Student: What are the two sequences?

Tutor: The target is the signal recognition particle 19 kDa protein from a Thermoplasmatales archaeon: MREEQRYVLWPVYFDRRATRKQGRRVAREQAVPNPRTDEVLRAARKAGLEAEKQEKAAYPGRWWQREGRILVETEQSKTDIIHAVAQHLAKSRES

The starting design is a 74-residue minibinder: SLLRRFISLLYQVLDGKISFEEVERYFREVKDSLAPYKRKLLEIAVEIGKEFYENYPREDFLMFANAAKEKVMQ

Predicted starting complex, target first:
Amino acid sequence: MREEQRYVLWPVYFDRRATRKQGRRVAREQAVPNPRTDEVLRAARKAGLEAEKQEKAAYPGRWWQREGRILVETEQSKTDIIHAVAQHLAKSRES
Amino acid sequence: SLLRRFISLLYQVLDGKISFEEVERYFREVKDSLAPYKRKLLEIAVEIGKEFYENYPREDFLMFANAAKEKVMQ
């Protein structure tokens, strides 16, 4: 059992326009329309997470977009960091 | 059709019947027969598919293949 884990976060996890089958991992009311990878990175960092962007990654369910992804190293669970990032992402969109 | 055959090869890779190199070989054989936008799309699919085949769990390749079927065949 590891104390610290490295997780992949895809922008689709937070995309209000995606179904859960398509990859969304938060409730629609907790998601935002068309989240960009750099927005997700900023939200992760505002949530206090150690995060990096991988520019060349493609989400397999929409691989033609080549949208990139975020790597996060944390002792928190993946579920907890997903919800934390979603909260900060939604807050950034309020302005 | 050439596009249907391409998709069939992806599933054969998923099932372990052939290697991804056979998908690469097929694309090289047929690329000049494809419309430019389909050629570009399949070129990307080969590049990305190889990455998933070599470096990711089978579940990711399955999702890639399913998405390719939907995108390419529309």

Student: Where do they meet?

Tutor: Mainly along a target loop running from Ala57 to Arg66, with the target's Trp10 and Arg69 nearby. The binder faces it with helices 3 and 4 and the loop between them. All structures and binding changes here are computed, with none measured in the lab. Each candidate is compared with the parent, the best design so far.

Student: In helix 4, the binder's Phe64 rests against the target's Trp63. What does F64W do?

Tutor: It is predicted to bind far worse, and the model finds no reliable arrangement for the pair. Tryptophan is also aromatic, but its larger double ring may not fit here.

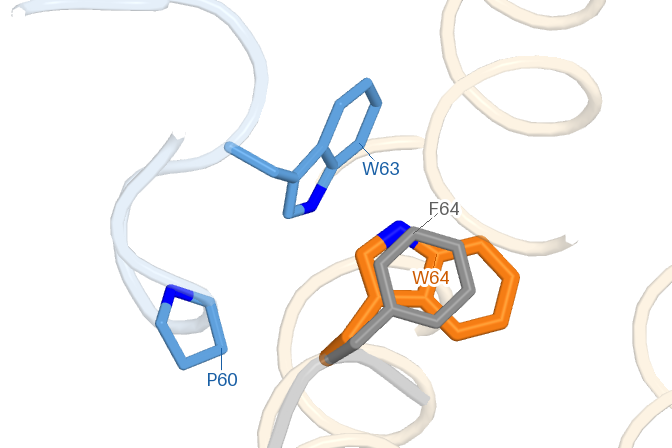
F64W near the target's Pro60 and Trp63, with the old side chain gray, the new one orange and target residues blue. In every panel, a dashed line is a polar contact in that particular model; some don't hold up in repeat predictions, and the text doesn't count them.

Student: And E47N/D60T/F64M? Besides Phe64, it replaces Glu47, which forms a salt bridge with the target's Arg66, and Asp60, which grazes the target's Pro60.

Tutor: This is expected to hurt badly, leaving the binder's placement uncertain. A charge pair and an aromatic ring disappear together, so neither can be singled out.

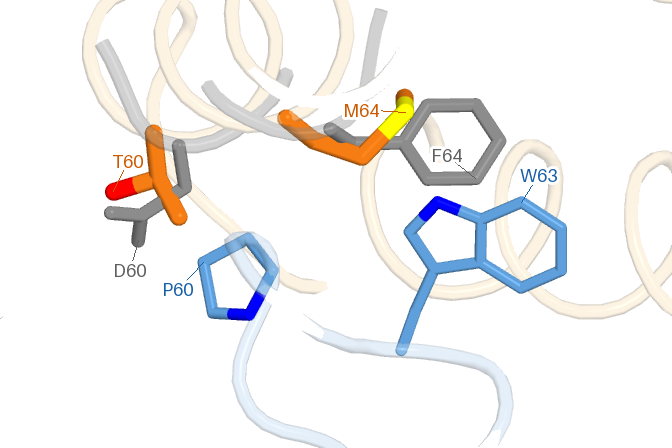
F64M and D60T laid onto the parent's pose, beside the target's Pro60 and Trp63.

Student: I44V/A45G/E47L is all in helix 3. Ile44 touches the target's Trp63 and Arg66, Ala45 touches Trp63, and Glu47 makes that salt bridge.

Tutor: It comes out behind in the prediction, without a trustworthy pose. Valine and glycine offer Trp63 less nonpolar surface, and glycine may also loosen the helix.

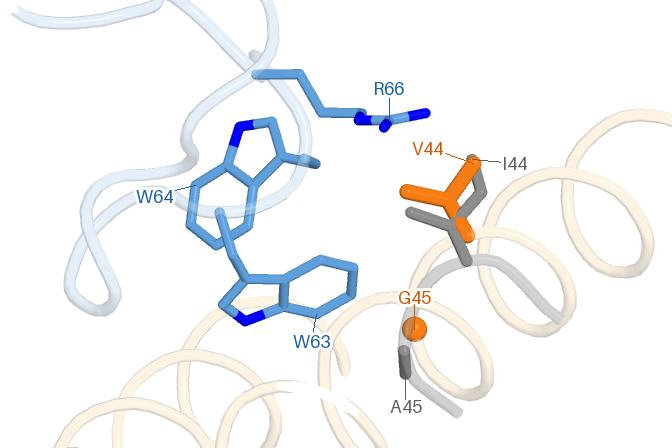
I44V and A45G with the target's Trp63, Trp64 and Arg66.

Student: What about I48V/M63D/A68G? Ile48 meets the target's Ala58, Met63 lies across its Tyr59, Pro60 and Gly61, and Ala68 meets its Trp63.

Tutor: The set is predicted to destabilize the complex severely, and no clear binding mode emerges. Aspartate puts a charge against a largely nonpolar patch, a plausible cost, though the two smaller side chains could contribute.

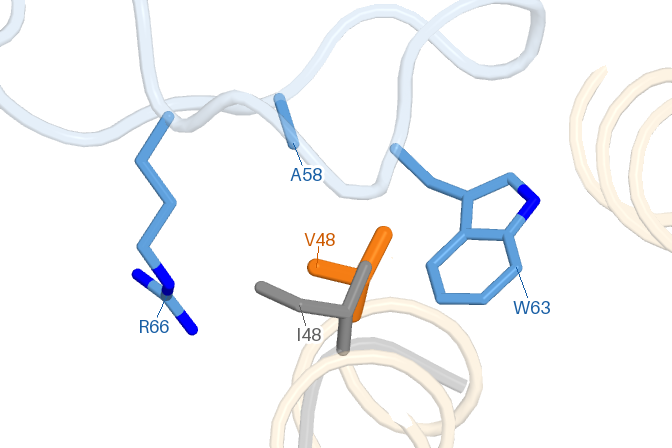
I48V among the target's Ala58, Trp63 and Arg66.

Student: I44K/E47A/K71R revisits Ile44 and Glu47, and changes Lys71, which leans on the target's Trp64.

Tutor: It is predicted to diminish binding, and the docking is uncertain. Adding a lysine and removing an acid near the target's positive Arg66 may be unfavorable.

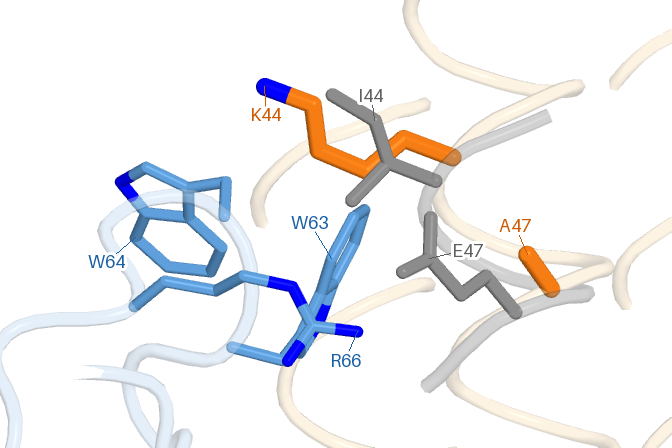
I44K and E47A near the target's Trp63, Trp64 and Arg66.

Student: How does A68M fare alone, where the alanine touches the target's Trp63?

Tutor: It falls far behind in the prediction, with no dependable pose. Alanine's methyl group already reaches the ring, so a long side chain probably crowds it.

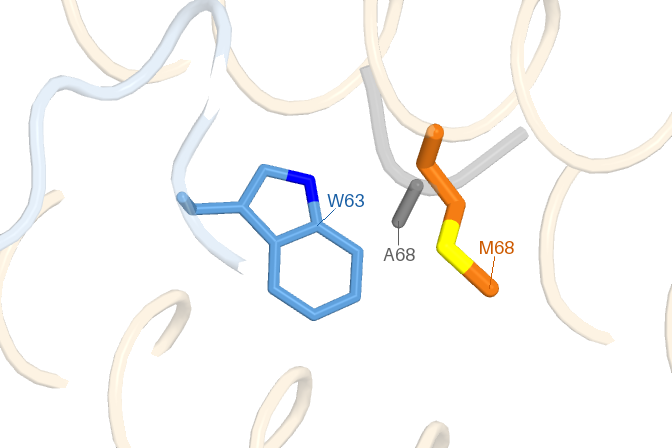
A68M beside the target's Trp63.

Student: And M63I, at the methionine spanning the target's Tyr59, Pro60 and Gly61?

Tutor: It is expected to hurt, and the model cannot place the binder with confidence. Isoleucine is hydrophobic too, but shorter and branched, so methionine's flexible reach may be what suits this stretch.

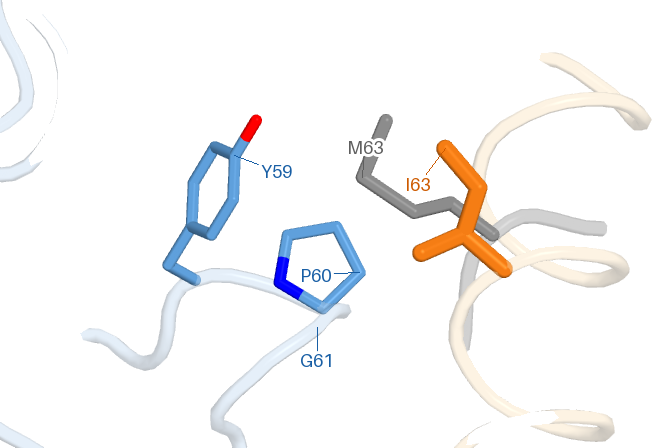
M63I against the target's Tyr59, Pro60 and Gly61.

Student: I48W/A67I/K71F changes the residues touching the target's Ala58, Gly61 and Trp64, respectively.

Tutor: It is predicted to bind much worse, with no convincing pose. All three add hydrophobic bulk, which could hold the helices away from the target loop.

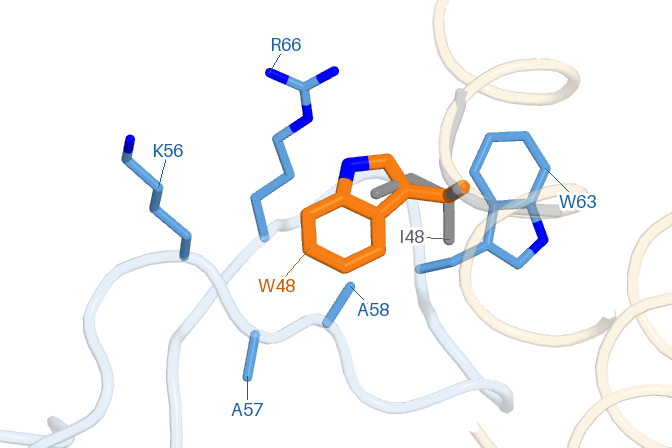
I48W laid onto the parent's pose, near the target's Ala58, Trp63 and Arg66.

Student: What of D60Y/A67Y/K71S? Asp60 just reaches the target's Pro60, Ala67 sits on its Gly61, and Lys71 on its Trp64.

Tutor: The combination is predicted to diminish binding sharply, and the interface is unresolved. Glycine has no side chain, so Ala67 lies against the target's backbone, where a tyrosine may lack room. The other substitutions could matter too.

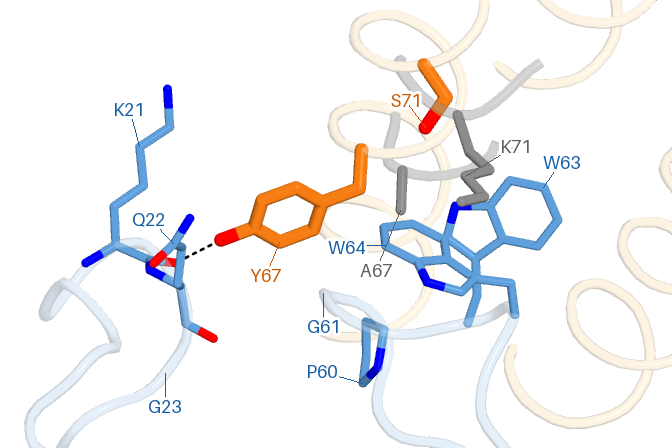
A67Y and K71S with the target's Pro60, Gly61, Trp63 and Trp64.

Student: I48N swaps the isoleucine on the target's Ala58 for asparagine. What happens?

Tutor: It is predicted to bind far better and becomes the parent. Asn48 forms a hydrogen bond to the backbone of the target's Trp63. The binder's Phe52 gains contacts with the target's Ala58 and Trp63, and its Tyr56 with the target's Pro60. Loops often expose backbone polar groups that isoleucine cannot satisfy. The amide supplies a partner and probably lets its neighbors settle closer.

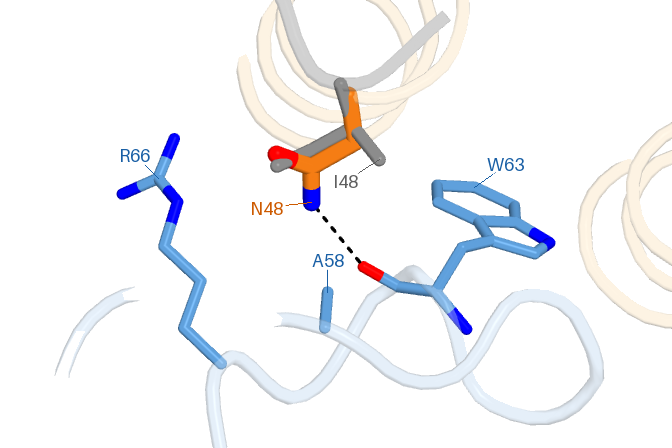
I48N with the target's Ala58, Trp63 and Arg66.

Student: From there, A45I/N48R/A67L replaces that asparagine, along with the alanines facing the target's Trp63 and Gly61.

Tutor: This is expected to hurt greatly, and no firm pose remains. Arginine is probably too long to reproduce the hydrogen bond, and both alanine sites may be overfilled.

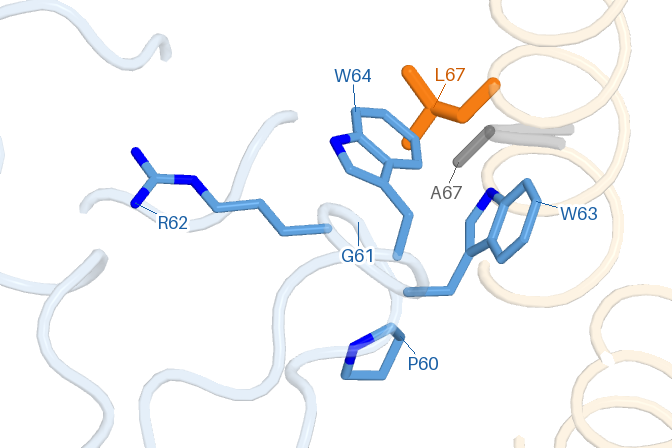
A67L near the target's Gly61, Arg62 and Trp63.

Student: What about E47A/F52Y/A67S? Glu47 now only brushes the target's Arg66, Phe52 touches its Ala58, Pro60 and Trp63, and Ala67 still meets Gly61.

Tutor: It is predicted to stabilize the complex, and all three substitutions join Asn48 in the parent. Tyr52 keeps the ring contacts and adds a hydrogen bond to the target's Ala58 backbone. Ser67 stays against Gly61 and hydrogen bonds to its backbone and to Trp63. Ala47 has no lasting contact, and the binder's Phe64 loses one with Pro60. The two hydroxyls likely help by adding polar partners with little bulk, though neither is tested alone.

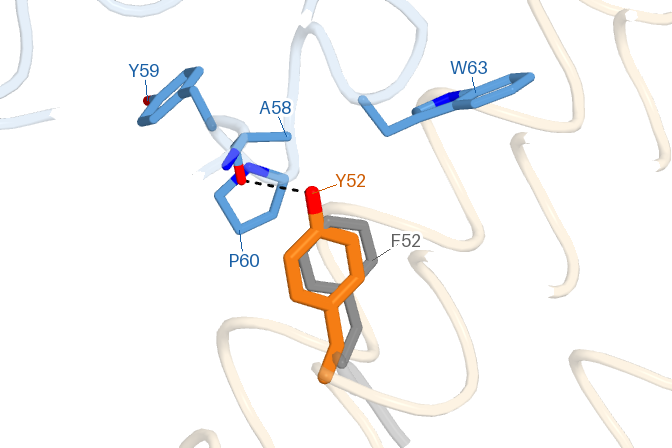
F52Y with the target's Ala58, Tyr59, Pro60 and Trp63.

Student: L41M/M63D/S67T alters that serine, the methionine over the target's Tyr59 to Gly61, and Leu41, which touches the target's Trp63.

Tutor: It comes out far behind in the prediction, with no credible pose. Aspartate again replaces a nonpolar contact, and threonine keeps the hydroxyl but adds a methyl in a seemingly tight spot. Either could be responsible.

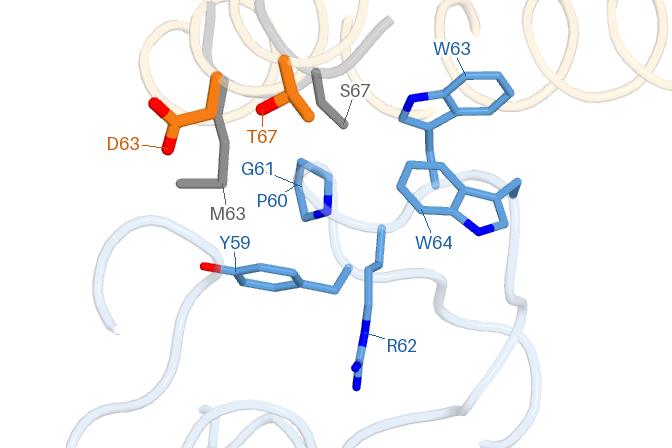
S67T and M63D laid onto the parent's pose, along the target's Tyr59 to Trp64.

Student: In the binder's loop, Tyr56 rests on the target's Pro60. What does Y56R do?

Tutor: It is predicted to bind worse. Arg56 ends up close to the target's Arg69, so an aromatic contact is likely traded for repulsion between positive charges.

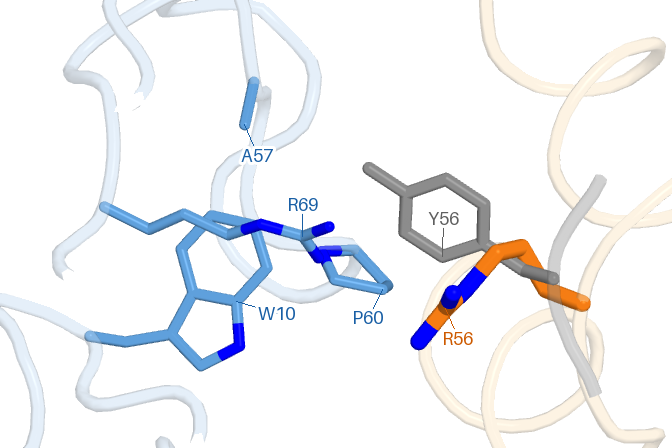
Y56R near the target's Trp10, Pro60 and Arg69.

Student: And L41V/A68I/K71M? All three original residues touch the target's Trp63, and Lys71 also reaches Trp64.

Tutor: The trio is predicted to destabilize the complex. Each new residue keeps those partners, while the binder's Tyr56 gains the target's Trp10 and its Val72 loses Trp63. That suggests a shifted fit, but the contacts do not clearly explain the outcome.

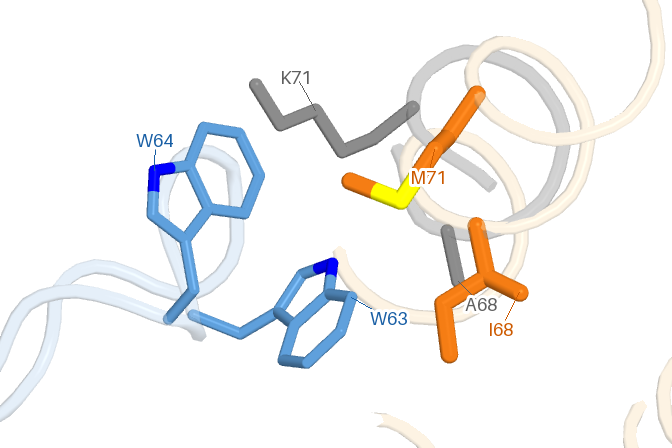
K71M and A68I beside the target's Trp63 and Trp64.

Student: What about L41K, changing only that leucine on the target's Trp63?

Tutor: It is expected to hurt. Lys41 still touches the ring, but a slender, charged chain probably covers it less well than leucine does.

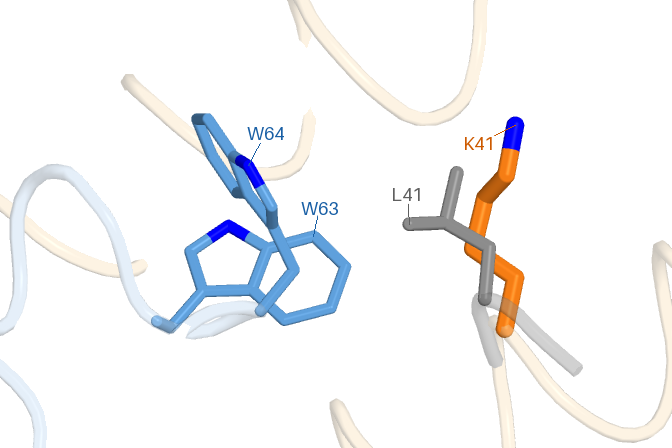
L41K next to the target's Trp63 and Trp64.

Student: F64V returns to the phenylalanine against the target's Trp63.

Tutor: It is predicted to diminish binding greatly, with no reliable pose. Valine likely leaves a gap. Since tryptophan also does poorly in the prediction, the position seems to need phenylalanine's size and shape.

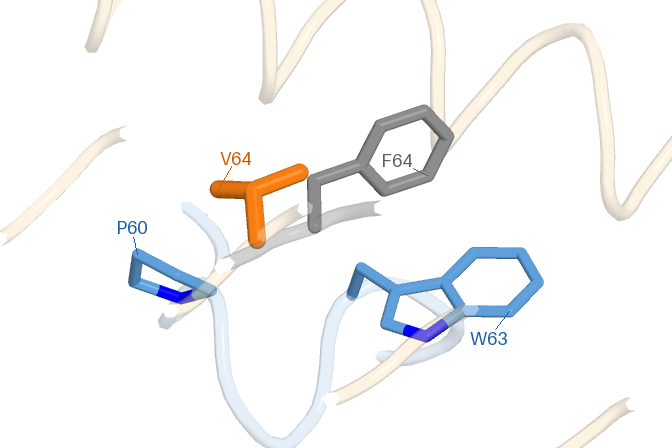
F64V with the target's Pro60 and Trp63.

Student: And Y56Q/S67D/A68D? Tyr56 covers the target's Pro60, Ser67 bonds to its Gly61 and Trp63, and Ala68 touches Trp63.

Tutor: It is predicted to bind much worse, and the placement is uncertain. Two neighboring acids would be costly to bury against the tryptophan and backbone, and glutamine gives up the ring on Pro60.

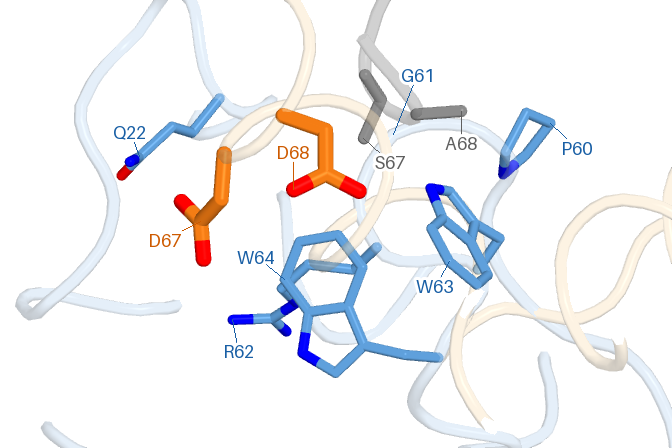
S67D and A68D laid onto the parent's pose, near the target's Gly61, Arg62 and Trp63.

Student: Which design is best overall?

Tutor: The one carrying E47A/I48N/F52Y/A67S, which has a confidently modelled interface and is predicted to bind far better than the start. Its sequence is: SLLRRFISLLYQVLDGKISFEEVERYFREVKDSLAPYKRKLLEIAVANGKEYYENYPREDFLMFANSAKEKVMQ

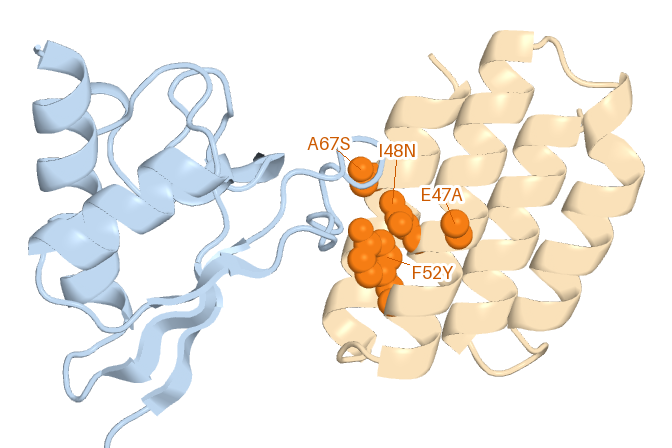
The final complex, with the target pale blue, the binder pale orange and side chains that differ from the start as orange spheres.

Student: So what does this target want from a binder?

Tutor: The predictions favor a close, mostly nonpolar cradle for the target's Trp63, formed by the binder's Leu41, Ile44, Ala45, Phe64, Ala68 and Val72, with Lys71 reaching Trp64 as well. Around the target's Pro60, they favor the binder's flexible Met63 and the rings of Tyr52 and Tyr56.

They also favor hydrogen bonds to the target loop's backbone. The evidence is clearest for the short amide of the binder's Asn48, while the hydroxyls of Tyr52 and Ser67 are supported only together with E47A. The starting salt bridge from Glu47 appears dispensable once Asn48 is present.

On the binder, they argue against resizing Phe64, lengthening Ala68, branching at 63, and positive charge at 41 or 56. Bulk at 45, 48 or 67 and acids at 63, 67 or 68 also look unfavorable, though those appear only in combinations.